Biochemist: How does a small protein grip a surface of exposed strand backbone lined with aromatic and aliphatic side chains? That is the problem this Planktothrix DUF4198 domain-containing protein poses for a 63-residue minibinder.

The target is: MMFKKIKFLQSSAMVWTGFLSGFIWANYSLISVNAEMIFGSGEGNGSFGLLSDFDGQYFSGQQQIGYEFIIHETVEVDQIDWNGQYFPEGQPLKDKFSLRIFKMVERVPEITPKIEVKLREVRQTKTNIERFSHPVFNYVGSVIPFQLEAGRYLLSIVNNTQGLTDDWLWMTTDPKTQLQDADLKIFFRDGDGLVWKSGLTGKMSFTIFGKPTSNSN

The starting binder is: MKFVLFDLPVEVEIKGDTIRLFNFETGDVLKVPKSEYKNVKSAPGFDMKEIKKVVEELIEALD

In silico complex, binder last:
């Protein structure tokens, strides 16, 4: 049943809308159209790069970055993309990312993660963006699917560069790409088990993909 | 807090009561207490107006 009909000539703007809202088109499609954007802040084209590394050598020490997001209905997450840079030399390293989601309680992130995201695969590609003459990379993180209920959360993405000469910076997104629910904050801490602090205005680059799983009612 | 402002271009480190700025293009360094940062109007190698826009809220949050 893998036919041209399934492509349904859905390259129009309506197809993109279908990708964003889900697309249970019933007549089945061969395209991997399952990756709907649930939440997206944008690409790593901002003027900031924030250290997010368990073992920074250049900046010396650990710093973890997290960014708020809102889920409006129960979803199943199956992919997370983000942008980052190796600093100061711009040389790709063997990455070891930890992606964790924390529940927000009255705008304060919990200290212990609600979900430790299990990555199946991370595919790294160069973007067309450079900062200080070094490429910004896109990471496509395929995850073992998990559910999130409606709520406010913190996503933390932290690399482990293992004390090599370059550290990893999580790239911000240009603030002109504002979200509708746009009072979202960046948080940071110096290690696991520590309290999250805030105070830097900006948006971290990431996108969460998946599909709604709330009852069809 | 440790981060890079690429367009300035400045590394920023705020640790304890100290703010350290490093222009990674020129090599200029500015190291000041948080209590004196507000009073710095200009410094070689640093666009203090732009830097203050970014770090002012962060300094308060770290206290």
């Amino acid at each position: 049943m893998m036919f041209k009909k399934i492509k349904f000539l859905q390259s129009s703007a309506m197809v993109w809308t279908g990708f964003l809202s889900g697309f249970i088109w019933a007549n089945y499609s061969l395209i991997s159209v399952n990756a709907e954007m649930i939440f997206g802040s944008g690409e790593g084209n901002g003027s900031f790069g924030l250290l997010s590394d368990f073992d920074g050598q250049y900046f010396s020490g650990q710093q973890q970055i997290g960014y708020e997001f809102i889920i409006h209905e129960t979803v199943e997450v199956d992919q997370i993309d983000w942008n980052g840079q190796y600093f100061p030399e711009g040389q790709p390293l063997k990455d070891k990312f930890s992606l964790r989601i924390f529940k927000m309680v009255e705008r304060v992130p919990e200290i212990t993660p609600k979900i430790e995201v299990k990555l199946r695969e991370v595919r790294q590609t160069k973007t067309n963006i450079e900062r200080f003459s070094h490429p910004v990379f896109n990471y496509v993180g395929s995850v073992i699917p998990f559910q999130l209920e409606a709520g406010r959360y913190l996503l933390s993405i932290v690399n482990n560069t293992q004390g090599l000469t370059d550290d990893w910076l999580w790239m911000t997104t240009d603030p002109k790409t504002q979200l509708q629910d746009a009072d979202l904050k960046i948080f940071f801490r110096d290690g696991d088990g520590l309290v999250w602090k805030s105070g830097l205005t900006g948006k971290m680059s990431f996108t969460i993909f998946g599909k709604p799983t709330s009852n069809s009612n | 807090m440790k981060f890079v402002l690429f367009d300035l271009p400045v590394e920023v480190e705020i640790k304890g009561d100290t703010i350290r700025l490093f222009n990674f293009e020129t090599g200029d360094v500015l190291k000041v207490p948080k209590s004196e940062y507000k009073n710095v109007k200009s410094a070689p190698g640093f666009d203090m107006k732009e830097i203050k826009k970014v770090v002012e809220e962060l300094i308060e949050a770290l206290d």

Structural biologist: Every structure and binding change here is computed, not measured. The binder's first strand pairs with target G49 and L51 through backbone hydrogen bonds. Binder V4 and F6 nestle among target phenylalanines, while the helix lays L58 against target F188. Each step is compared with the baseline, the best design so far.

Biochemist: Would L5R, F6Y, L58A and A61F disrupt binding?

Structural biologist: Yes, predicted binding is badly disrupted. Binder Y6 gains a hydrogen bond to target Q85 but loses F87, while R5 still meets target F48. Binder A58 gives up target F188 and G199, a loss that F61's new packing on target G199, L200 and T201 may not repay.

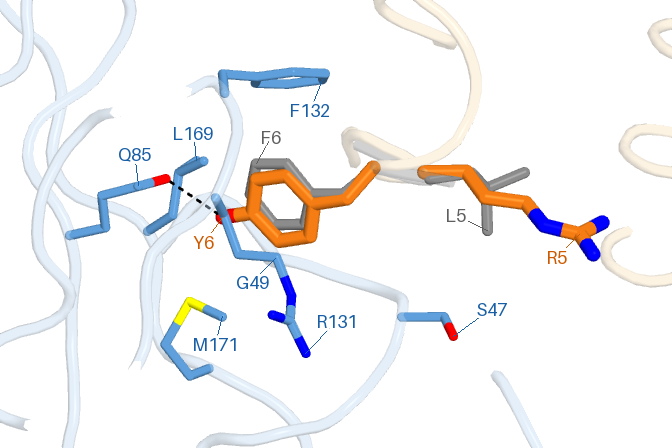
F6Y and L5R near target S47, Q85 and F132, with old side chains gray, new ones orange and target residues blue. Each close-up shows one of several predicted models, with close polar atoms joined by dashes; the text follows the consensus of the predictions, so the two can differ.

Biochemist: Tighter or looser after L5V, F6M, E11N and V54I?

Structural biologist: Much looser, in the model. Binder M6 loses target G49, Q85 and F87, and the shorter N11 loses its hydrogen bond and packing with target Y58. Binder V5 and I54 both keep target F48, so suspicion falls on positions 6 and 11.

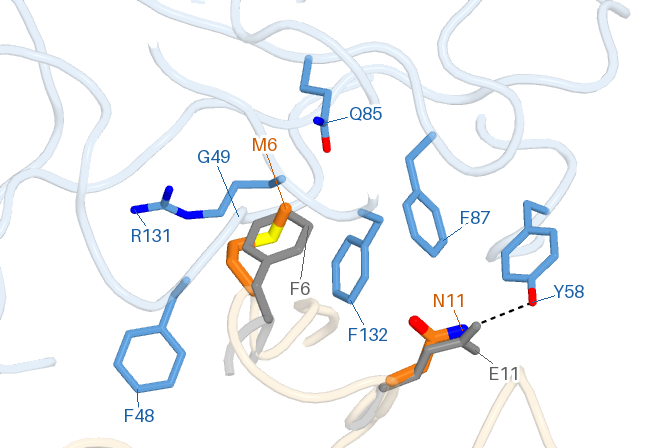
F6M and E11N with target Y58, Q85 and F87.

Biochemist: What's the effect of M1A, F6Y, V54T and E57D?

Structural biologist: Negative, and strongly so, by prediction. No reliable bound arrangement emerges. Shortening binder M1 and E57 could cost packing on target L50 and F188 and a hydrogen bond to target T201.

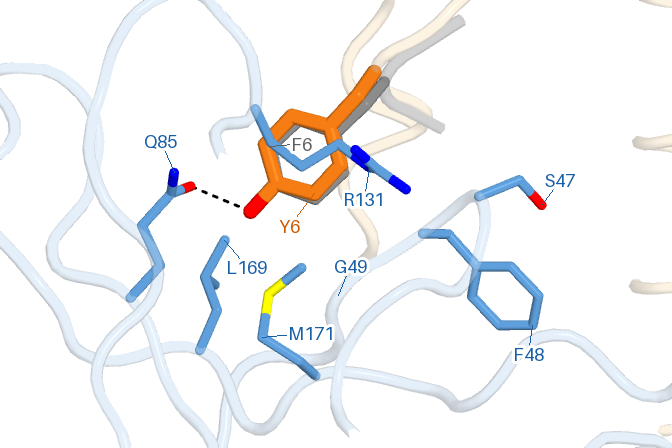
F6Y among target F48, Q85 and R131.

Biochemist: True or false: M1N, F24W, A61T and L62F would boost affinity.

Structural biologist: False; predicted affinity falls steeply, and the binder's placement is uncertain. Polar asparagine may suit target L50 and F188 poorly, while larger side chains at binder positions 24 and 62 could crowd their aromatic partners.

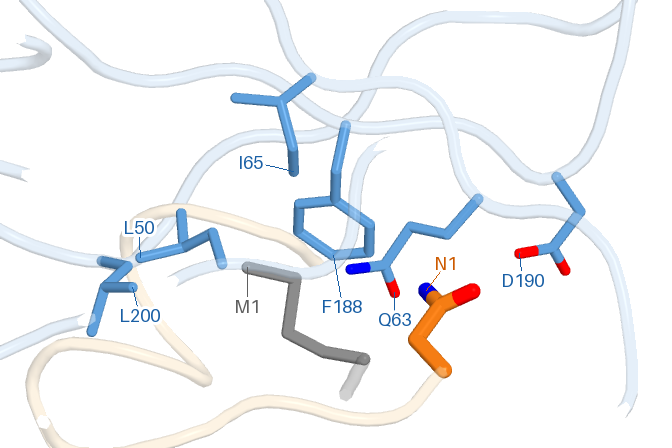
M1N laid onto the baseline's pose, beside target L50 and F188.

Biochemist: Would F3P, E57K, L58F and A61S disrupt binding?

Structural biologist: Yes, modelled binding suffers severely, with no dependable structure to inspect. Binder F3 ordinarily rests on target F48 and L50. Proline lacks an amide hydrogen and restricts the backbone, so it might distort the pairing strand.

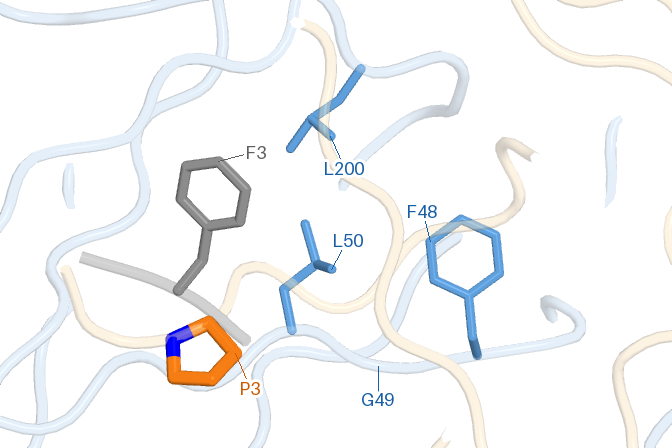
F3P beside target F48, G49 and L50.

Biochemist: Tighter or looser after K2F, F24M, E57Q and L58T?

Structural biologist: Neither, really; predicted binding is about level, so the starting design remains the baseline. Binder F2 loses lysine's hydrogen bonds to the backbone of target F59 and S60 but keeps the strand pairing, and M24 still covers target F87 and F132. Binder positions 57 and 58 largely disengage, while A61 gains target F188, perhaps compensating.

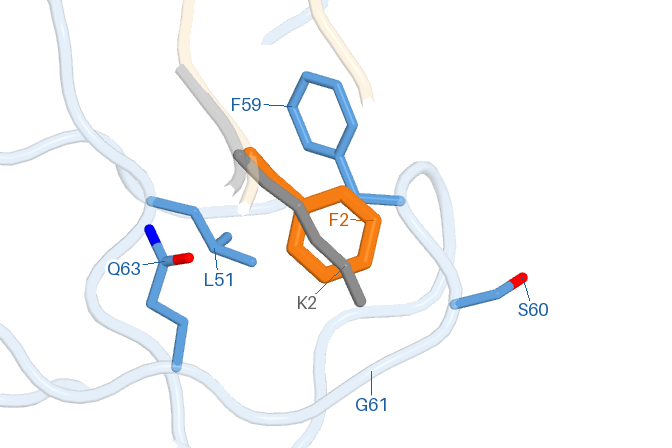
K2F with target L51, F59 and S60.

Biochemist: A verdict on the effect of F3M, F6M, F24Y and A61H?

Structural biologist: Negative, by a wide computed margin. Binder M6 loses target G49, Q85, F87 and F132, suggesting that a flexible chain poorly replaces the ring. Binder Y24 keeps its partners, M3 adds target L200, and H61 settles against target S198 and G199, so new contacts alone don't ensure improvement.

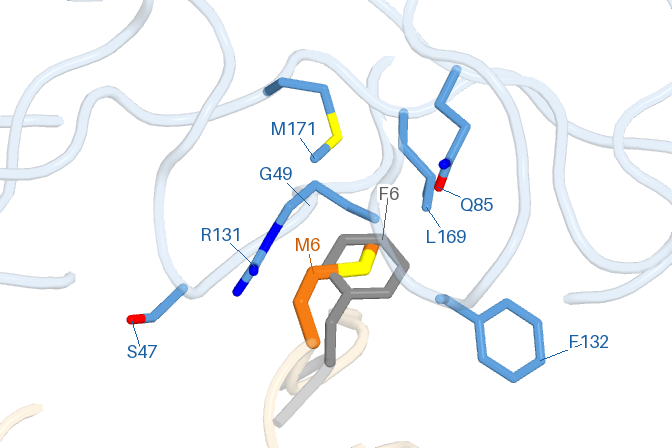
F6M near target Q85, R131 and F132.

Biochemist: True or false: V4E with V54I would raise affinity.

Structural biologist: False; expected affinity drops sharply, and no clear binding mode appears. Binder V4 sits among target F59, F87 and L169, where burying a carboxylate is probably costly. The conservative V54I seems less suspect, though it isn't tested alone.

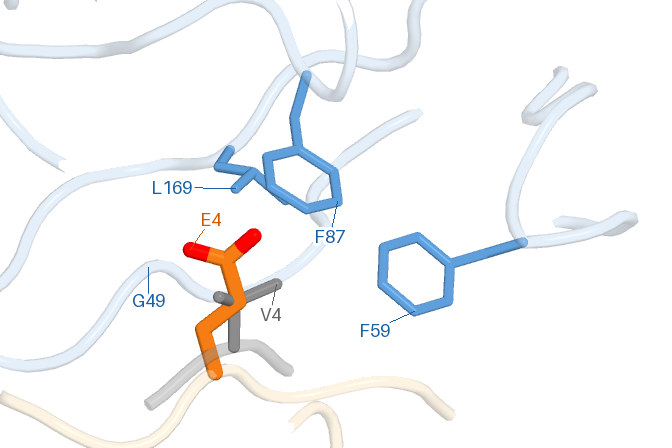
V4E laid onto the baseline's pose, among target F59, F87 and L169.

Biochemist: Would K2F, F3Y, V4K and L58Y disrupt binding?

Structural biologist: Yes, heavily, according to the prediction, which leaves the geometry unsettled. Lysine would put the opposite charge into that same hydrophobic patch. The patch plausibly dislikes either sign, although the other substitutions may contribute.

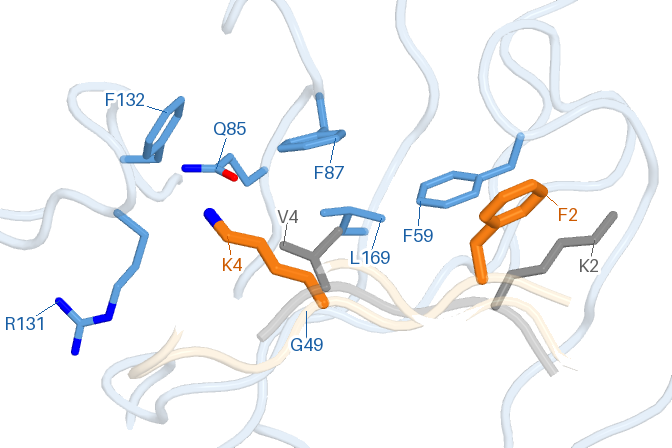
K2F and V4K laid onto the baseline's pose, with target F59, F87 and L169.

Biochemist: Tighter or looser with K2S, L5Q, F6N and E11M?

Structural biologist: Far looser, as modelled, and the new contacts can't be trusted. Polar amides at binder positions 5 and 6 may weaken packing around target F48, and methionine can't reproduce E11's hydrogen bond to target Y58.

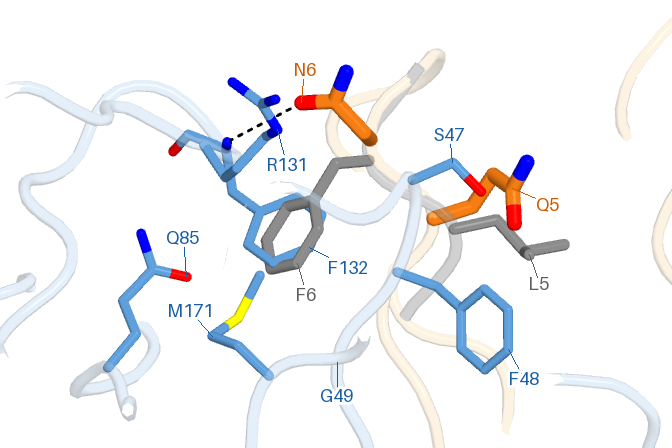
F6N and L5Q near target S47, F48 and F132.

Biochemist: What's the effect of F3K, V4L, F6I and A61M?

Structural biologist: Negative, with a large predicted loss and no convincing placement. Binder K3 would bring charge against target F48 and L50, while L4 and I6 reshape the neighboring hydrophobic surface. Their effects can't be separated.

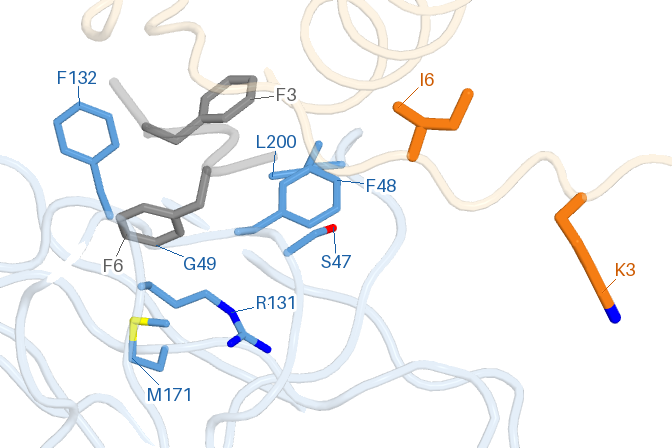
F6I and F3K laid onto the baseline's pose, near target F48, F132 and L200.

Biochemist: True or false: K2M, V4I, D7S and F22Y would boost affinity.

Structural biologist: False; computed affinity is far lower, and the complex is poorly defined. Binder D7 and F22 only graze the target in the baseline, and lysine at position 2 appears replaceable in the level step containing K2F. Isoleucine may overfill V4's space, but the contacts don't settle it.

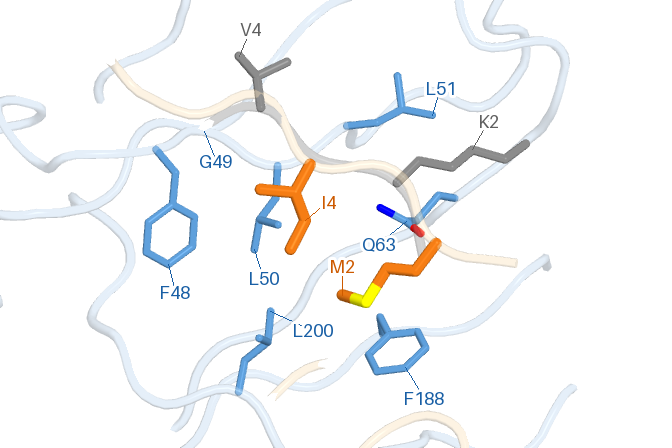
K2M and V4I along target G49, L50 and L51.

Biochemist: Would F3L, I19V, D28Y and E57Q disrupt binding?

Structural biologist: No, they enhance predicted binding, and all four enter the baseline. Binder L3 keeps target F48 and L50. Q57 lies against target L200 and hydrogen-bonds to T201, now including its backbone. That may help, although E57Q also appears in the level step without those bonds. Binder V19 and Y28 make no lasting target contact, and packing elsewhere shows both gains and losses, so no single substitution earns the credit.

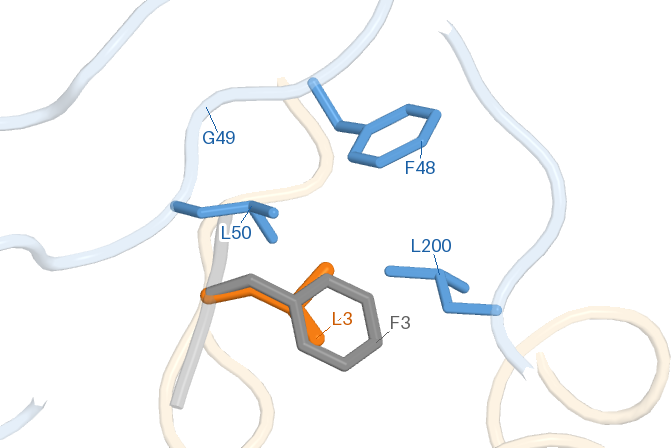
F3L beside target F48, L50 and L200.

Biochemist: Tighter or looser after L3I, F6P, K15R and G45A?

Structural biologist: Much looser is the prediction, with no secure arrangement. Proline removes both F6's ring and its amide hydrogen, possibly breaking the backbone bond to target S47. Binder positions 15 and 45 have no persistent target contacts to lose.

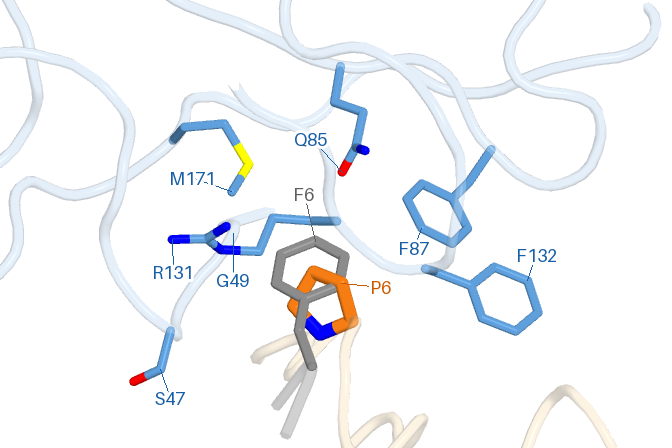
F6P near target S47, F87 and M171.

Biochemist: What's the effect of F6D and L8Q?

Structural biologist: Positive; predicted binding improves, and both join the baseline. Binder D6 surrenders the ring's packing and the backbone bond, merely brushing target S47, while position 8 stays free of stable target contact. The binder shifts: M1 gains target L200, and V4 and D7 gain target F132, as L3 leaves target F48 and E11 leaves target Y58. The new seating may compensate, but the contacts don't fully explain the gain.

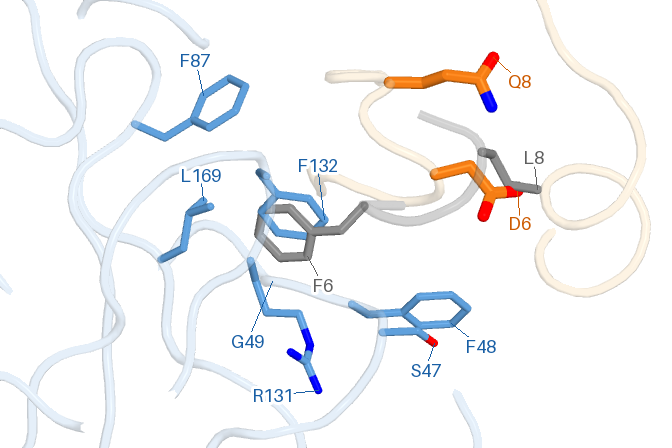
F6D and L8Q with target S47, R131 and F132.

Biochemist: True or false: M1Q, L3M, D6A and F24L would boost affinity.

Structural biologist: False; modelled affinity plunges, and the baseline stands. With no trustworthy structure, I can only infer that glutamine weakens M1's hold on target L50, F188 and L200, or that leucine covers target Y58 and F59 less well than binder F24.

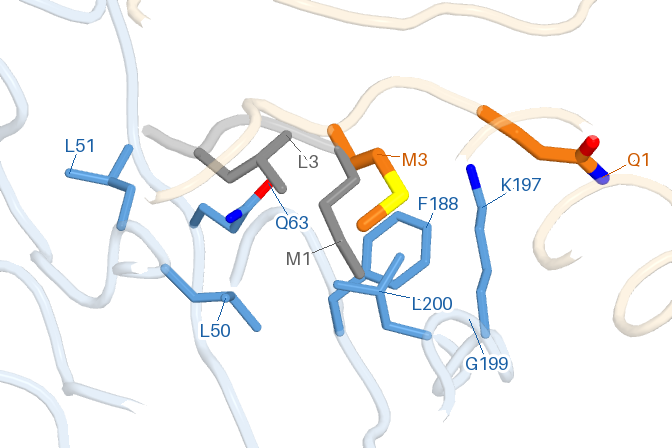
M1Q and L3M laid onto the baseline's pose, near target L50, F188 and L200.

Biochemist: Which design comes out best overall?

Structural biologist: The one carrying F3L, F6D, L8Q, I19V, D28Y and E57Q. It is predicted to bind far better than the start, through a confidently modelled interface.

Its sequence is: MKLVLDDQPVEVEIKGDTVRLFNFETGYVLKVPKSEYKNVKSAPGFDMKEIKKVVEQLIEALD

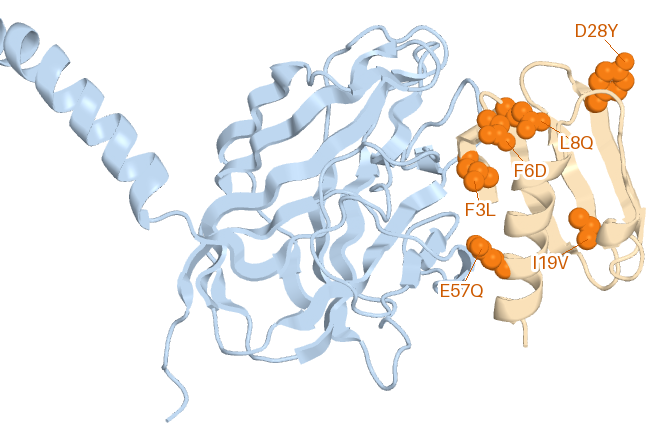
The whole final complex, with the target pale blue, the binder pale orange and side chains that differ from the start as orange spheres.

Biochemist: So what does this target want from a binder?

Structural biologist: The predictions favor a strand paired through binder K2 and V4 to target L51 and G49, carrying mostly nonpolar side chains. That means methionine at 1 against target L50, F188 and L200, leucines at 3 and 5 on target L50 and F48, and a compact valine at 4 among target F59, F87, F132 and L169. Alongside, the rings of binder P9 and F24 cover target Y58 and F59. On the helix, the favored pattern is nonpolar V54, L58 and A61, with Q57 hydrogen-bonding to the backbone of target T201.

They weigh against charge at binder positions 3 and 4, proline at 3 or 6, and small or polar residues at 1, though each warning comes from combined substitutions. Position 6 depends on context: most steps replacing its phenylalanine fare badly, yet aspartate, together with Q8 and a shifted binder, is favored over that well-packed ring.